# A minibinder against a Bradyrhizobium transposase

The target is a Bradyrhizobium transposase, or possibly one domain of it: MLGKRKGTSTFVAVIDSPMRATIGSGNRILRTIRYTRHQLVLMRAQEKNRRSEADDRAMAERIGRLIEVLDSEIAEIEADIGALIKAEAEIADDAKLMRSLPGVGPVACMQLIAQMPELGRVGPKQLAALAGLAPFNVDSGAFRGKRKIAGGRKRVRDALYMAALNAIRRADPFKAFYARLRQAGKPAKLALIAVARKLLTVLNAMMRDRKPYLQTKPT

The starting design is a minibinder of 92 residues: DEEDEEDEESDKVIAKYVKLFRKQFDKALKNYRAARKKNGKKGDKELLEKFEDEIIEALLELYKHLVKNGVDEDEADEVQQFQFKEMQEELE

Structure prediction before any mutation:
């Protein structure tokens, strides 16, 4: 049961499910771990009773050492439960913020959470470079090669392309910006990259400030 | 319940328009590859851009059709993004 060190990976895999059901799957893992804790607590109670009934001091000492092992195992599983609850809440909060930006759907959101922890923590120029969205560098083979060295940044770039695709069908400003670039003769892929850069900049500010898009749009 | 029945109808609409989109993609890809073979590697950038323009517009139309036919916007977003990802993998 504890043979896999994939609690966080399992939790992320659950989050990759449809957003409307994502947190429910994490709750099943948490229920399983809580049940295991309950069993350990019952075992400890049984051993405490046997210790109190033992007439042999050597046996009582052996039972006491077993109780100490159970104490340690219970403490570790309680820490694991706490970590799972905290991680689930943090992911849900981040997802809610990211999903407030037009164009960021459930799939793109989960990819950004998993693959770009820098959001809200670095400047927008550094983010664009890390995501492979810097101007003119996207068309260069040399820069594309360096982005592949980073590995997980391809999935960020793909998520932002998909978010841009969704954003240009919604209300302005992204739709109008894309249309203007297309009317100027820019290929659709390059126009989408420009939209993706705008989305990334806004998303970074939203995550830094912990403010939803609609509530940060006074202008 | 009623939510399960709506999901079945949405799945049927999704399957219909994804199939139409896939036919558009396969045709555009075939035309791109044929034109690429005729022109060699010269002009490939322009041929690729034309192909990508057609596919991006088709993806926009896919989303539009799904929503107009009653598919939830979040689900239509997921379908569109999945198709875009699958097609990028096919081109690699």

The site is mostly helical and rich in positive charge. Binder helix 2 runs from target R182 and the P187–K189 segment past L192, L165 and I168 to R169. Binder helix 3 lies along target R169, R170, M162 and Y161.

All structures and binding effects described here are computed, and none has been measured. Mutations are always in the binder, and each mutant is built from and compared with the reference, the best design up to that point.

## Helix 2 and its surroundings

The first mutation is Y63F. Binder Y63 rests against target R169 and hydrogen bonds to it. The change is predicted to be neutral, so the reference stays. F63 loses the hydrogen bond but still lies against the arginine, which suggests that the hydroxyl adds little.

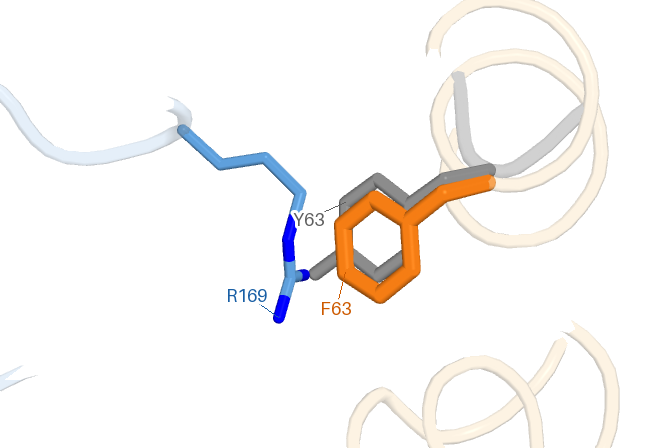
Y63F beside target R169, with the old side chain in gray, the new one in orange and target residues in blue. Dashes in these pictures mark polar contacts in a single prediction; a bond that most other predictions lack is treated as absent in the text.

E57Q removes the charge from a helix 2 glutamate that only grazes target Y178 and R182. Predicted binding is essentially unchanged, and the mutation is not kept. Q57 makes no lasting contact with the target. The glutamate is probably too loosely engaged with R182 for its charge to matter.

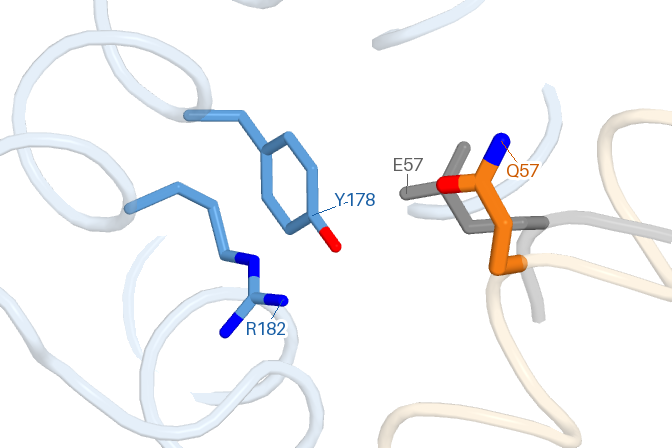
E57Q with target Y178 and R182.

The next mutant combines I56M, Y63F and Q88F. Binder I56 nestles among target A188, K189 and L192, Y63 engages R169, and Q88, on helix 3, just brushes D158. Together the mutations are predicted to weaken binding and are discarded. The mutant cannot be placed reliably on the target, so its contacts are unknown. Because Y63F alone is tolerated, suspicion falls on the flexible methionine, the bulky ring at 88, or the combination.

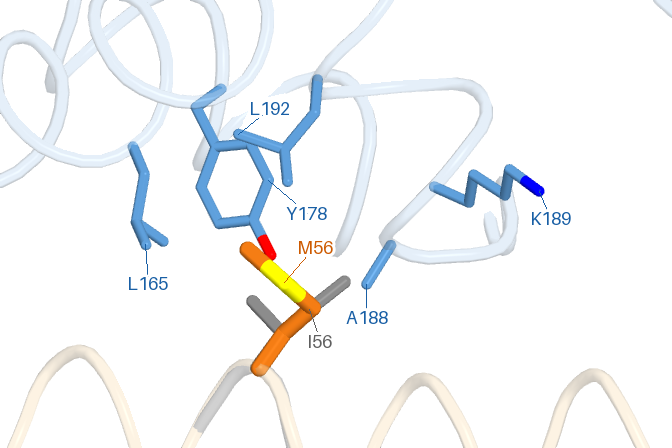
I56M, overlaid on the reference pose, with target L165, Y178, A188, K189 and L192.

## Helix 3 and the C-terminus

E73D shortens a binder side chain that forms a salt bridge with target R170. This is predicted to have no appreciable effect, and the reference stands. D73 hardly reaches R170, but the binder settles differently, bringing its F84 against target D158 and its L91 against target F143. Either these contacts offset the lost salt bridge or the bridge is worth little.

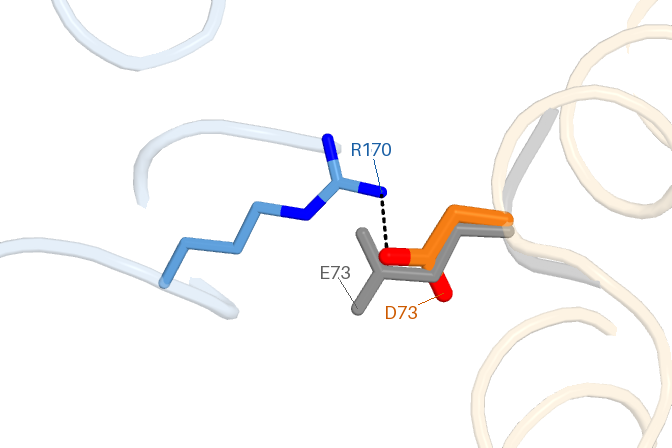
E73D with target R170.

E92D alters the binder's last residue, which sits in a loop and has no stable partner on the target. The prediction is neutral, and E92 is retained. Although the binder moves somewhat, D92 also finds no steady partner, as might be expected for a conservative exchange at a free chain end.

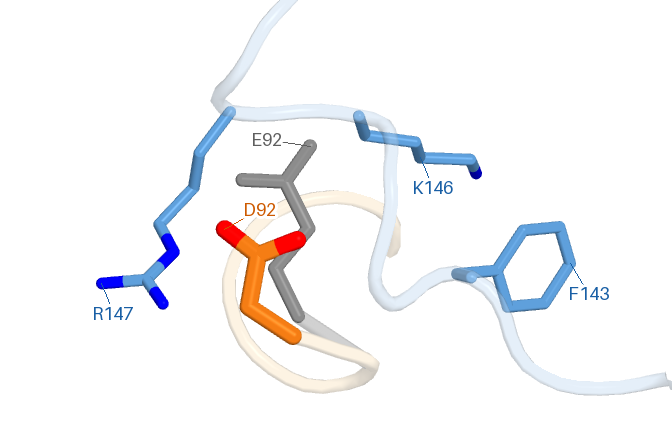
E92D with target F143, K146 and R147.

In D77Y, a tyrosine replaces the helix 3 aspartate that forms salt bridges with both target R169 and R170. The mutation is predicted to be deleterious and is dropped. No dependable binding mode emerges. Tyrosine cannot supply the negative charge that complements the arginines, and its ring may be too large for the space.

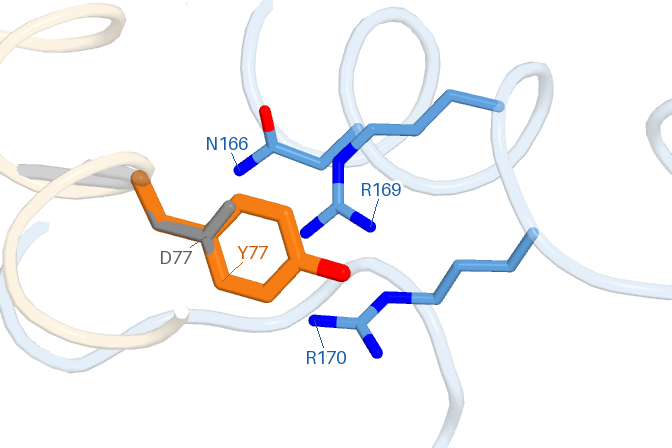
D77Y, overlaid on the reference pose, with target N166, R169 and R170.

D77R reverses the charge of the same aspartate, the partner of target R169 and R170. It too is predicted to weaken binding, and D77 stays. The arrangement of the complex is again uncertain. An arginine would face like charges here, but since the uncharged tyrosine also fares poorly, the simpler inference is that this position needs a small acidic side chain.

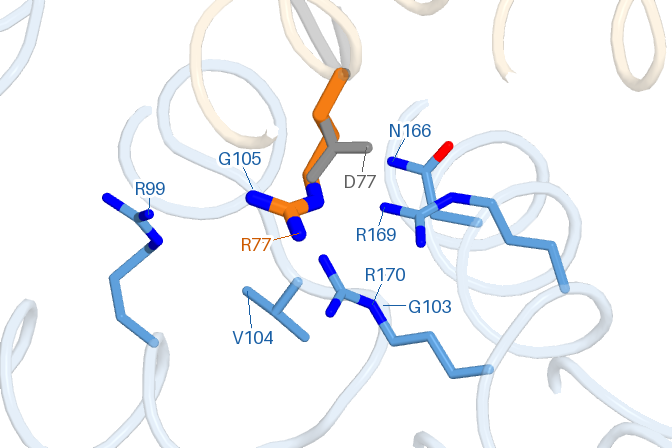
D77R, overlaid on the reference pose, with target R99, G105, N166, R169 and R170.

Further along helix 3, F84L replaces a ring that lies against target Y161 and M162. Binding is predicted to weaken, so the reference is unchanged. The modelling gives no trustworthy placement for this mutant. Leucine is hydrophobic too, so hydrophobicity alone seems insufficient, and the flat face of the ring may be what suits this surface.

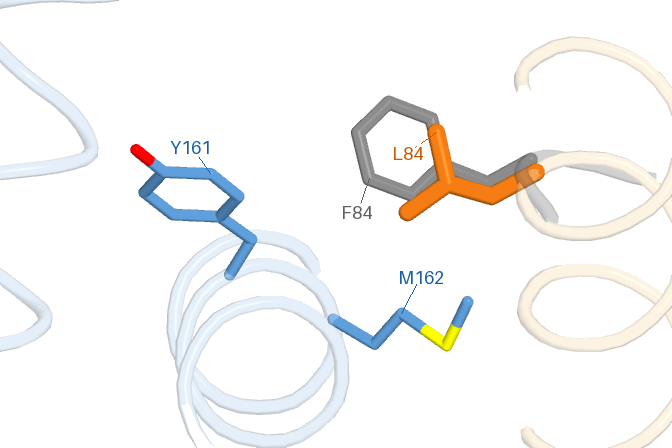
F84L, overlaid on the reference pose, with target Y161 and M162.

E49M, D74I and F84S are made together. Binder E49, on helix 2, touches target P187, D74 only skims target P106, and F84 covers Y161 and M162. The set is predicted to be deleterious and is not adopted. It yields no well-defined complex. Losing the ring at 84 is a plausible cause, given the leucine result, but the mutant also removes acidic residues facing a basic target, and these effects cannot be separated.

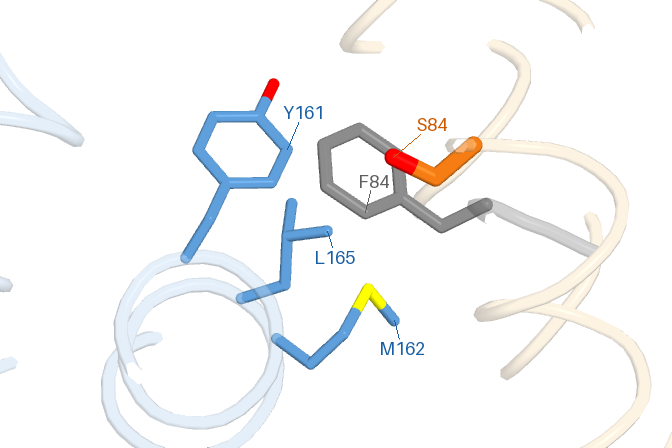
F84S with target Y161, M162 and L165.

F84H puts a smaller, more polar ring in place of the phenylalanine that contacts target Y161 and M162. The exchange is predicted to be neutral, and the reference keeps F84. H84 holds on to both target residues as the binder adjusts its position. That histidine is tolerated where leucine is not supports the idea that a planar aromatic shape matters more here than hydrophobicity.

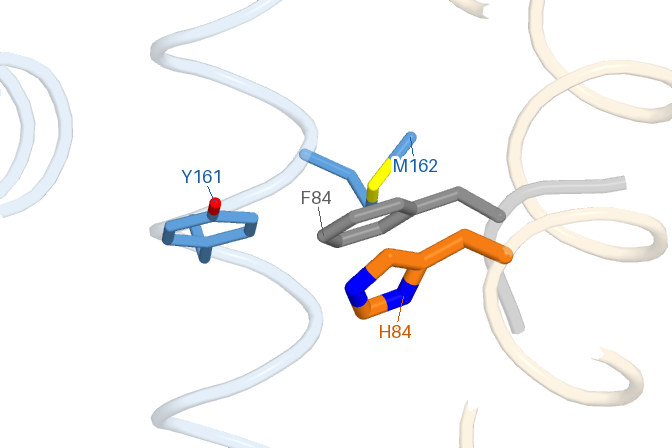
F84H with target Y161 and M162.

## Charged positions across both helices

K64D reverses the charge of a helix 2 lysine that has no persistent contact with the target. This mutation is predicted to strengthen binding, and the mutant becomes the reference. D64 forms a salt bridge with target R169, and the binder repositions: its E78 and Q81 reach target V107 and its F84 reaches D158, while its L60 leaves I168. The gain probably comes from placing an acid beside the arginine, perhaps helped by the new seating of helix 3.

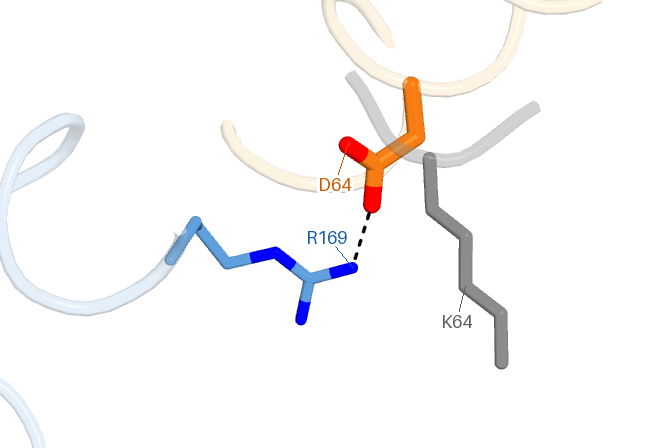
K64D with target R169.

The following mutant carries E52K, E73L and D77L. In the new reference, binder E52 lies against target K189 and forms a salt bridge with it, while E73 makes only glancing contact with R170. Binder D77 now touches target P106 and hydrogen bonds to N166. The combination is predicted to be strongly deleterious and is set aside. No reliable structure of the complex results. K52 would confront a lysine, L77 cannot make the side-chain hydrogen bond, and the binder loses considerable negative charge. Any of these could contribute.

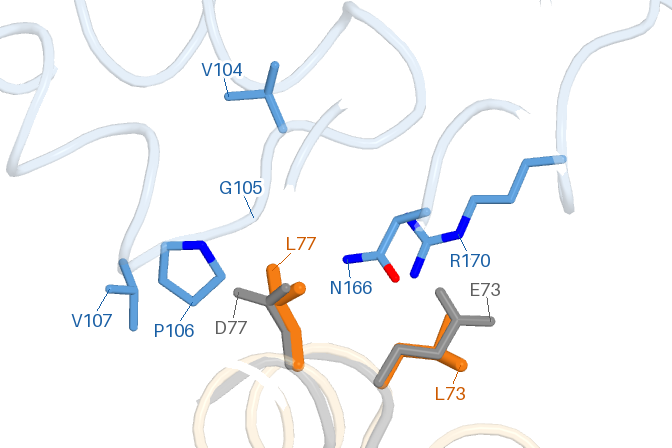
D77L and E73L, overlaid on the reference pose, with target G105, P106, V107, N166 and R170.

D53L, D64H and D74L each replace a binder aspartate paired with a target arginine. D53 pairs with R182, D64 with R169, and D74, which also rests on P106, with R99. A large weakening of binding is predicted, and the aspartates are all retained. The mutant's position on the target is unresolved. The result suggests that these salt bridges matter as a group, without showing which matters most.

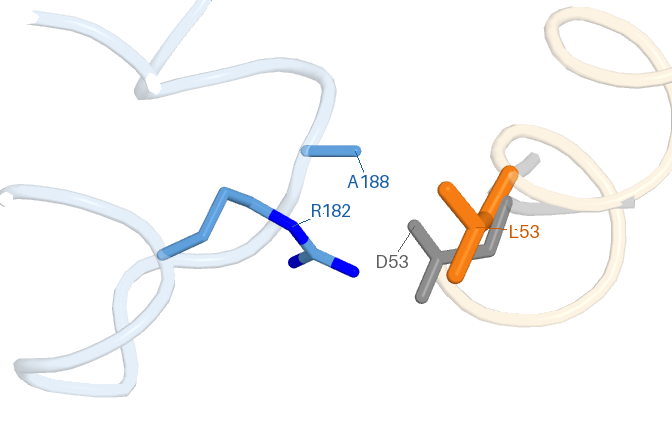
D53L, overlaid on the reference pose, with target R182 and A188.

## Helix 3 near target M162 and D158

Q81F changes a binder glutamine that sits against target V107 and M162. The mutation is predicted to be strongly beneficial and is carried forward with K64D as the new reference. F81 keeps both contacts and extends to target A108, D158 and A159. As the binder shifts, its K85 gains a salt bridge with D158, although it also comes close to the like charge of target K154. The ring probably fills a largely nonpolar hollow, lined by valine, methionine and small alanines, that the polar glutamine covers poorly.

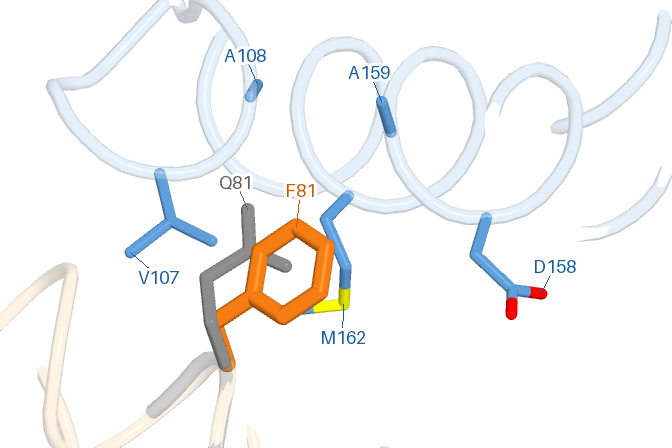
Q81F with target V107, A108, D158, A159 and M162.

Q88H affects a glutamine that, in the current reference, hydrogen bonds to target K154 and D158. Here the prediction is weaker binding, so Q88 stays. H88 has no consistent contact with the target, and although a change in placement returns binder L60 to target I168, this does not compensate. The flexible glutamine, whose amide can both donate and accept hydrogen bonds, seems to reach this oppositely charged pair better than a rigid ring does.

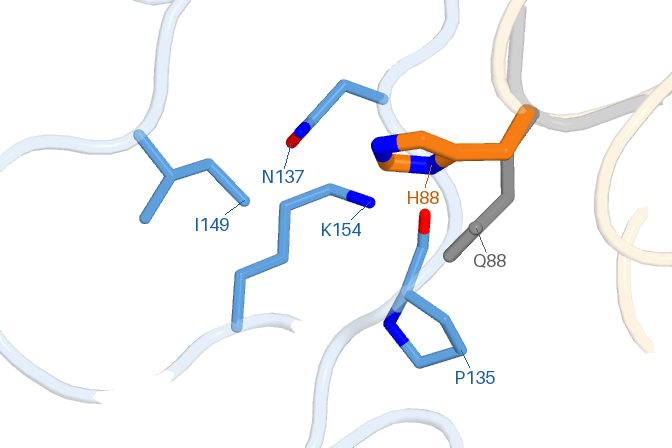
Q88H with target P135, N137, I149 and K154.

## Helix 2 from target P187 to R169

E49I, D53E and Y63M are introduced together. Binder E49 touches target P187, D53 forms a salt bridge with R182 and a hydrogen bond to the backbone of A188, and Y63 leans on R169, now without its hydrogen bond. This mutant is predicted to strengthen binding and becomes the reference.

The binder shifts again, with I49 against target P187 and M63 against R169. Binder E53 preserves the salt bridge to R182 and rests on A188 in place of the backbone hydrogen bond. Isoleucine may be a better match for the nonpolar proline ring, and methionine may fit well along the arginine's side chain. None of these mutations is tested alone, however, so the gain belongs to the set.

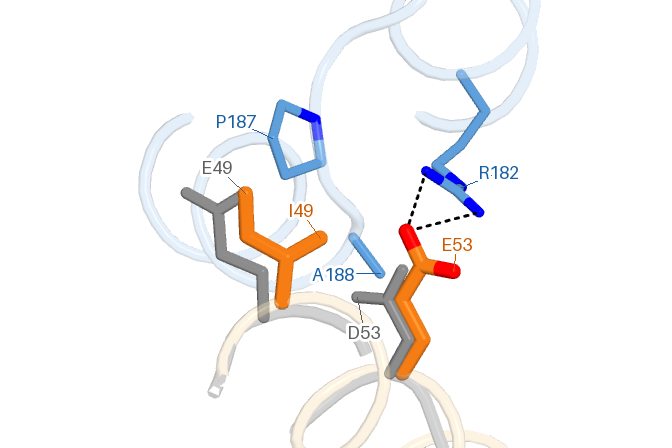
D53E and E49I with target R182, P187 and A188.

## The complete interface

The best design carries E49I, D53E, Y63M, K64D and Q81F. Its interface is modelled with confidence, and it is predicted to bind far more strongly than the starting design.

Its sequence is: DEEDEEDEESDKVIAKYVKLFRKQFDKALKNYRAARKKNGKKGDKELLIKFEEEIIEALLELMDHLVKNGVDEDEADEVQFFQFKEMQEELE

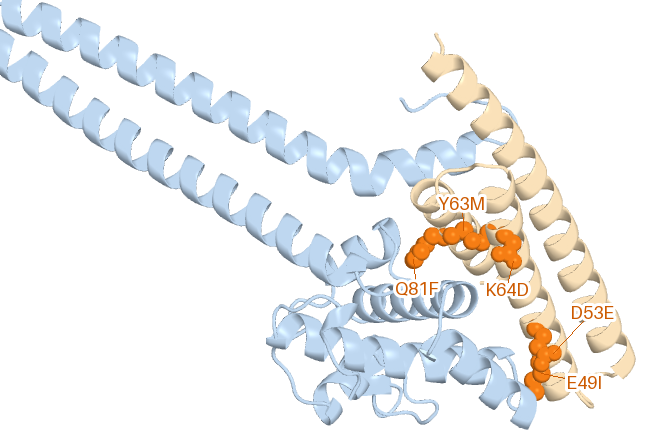
The final complex, with the target in pale blue, the binder in pale orange and side chains that differ from the start as orange spheres.

The predictions favor a binder with aromatic side chains on helix 3, supported by acids that meet the target's basic residues. Phenylalanine at binder position 81, against target V107, A108, A159 and M162, gives the largest predicted gain. Position 84 needs a flat ring against Y161 and M162, with phenylalanine or histidine preferred to leucine. On helix 2, binder I56, L59 and L60 provide nonpolar contact around target A188, L192 and L165, although their individual contributions are untested. Position 63 accepts aromatic residues or methionine beside R169, and isoleucine at 49 is compatible with P187.

Among the polar positions, the predictions favor aspartate at binder 64 for target R169, aspartate at 77 near N166, and glutamine at 88 for K154 and D158. Acids at 52, 53 and 74, facing K189, R182 and R99, also appear worth keeping, though that evidence comes from combined mutants. Conservative changes at 57, 73 and 92 make little predicted difference. The changes to avoid are a bulky or basic residue at 77, loss of the ring at 84, histidine at 88, and removal of several interface acids at once.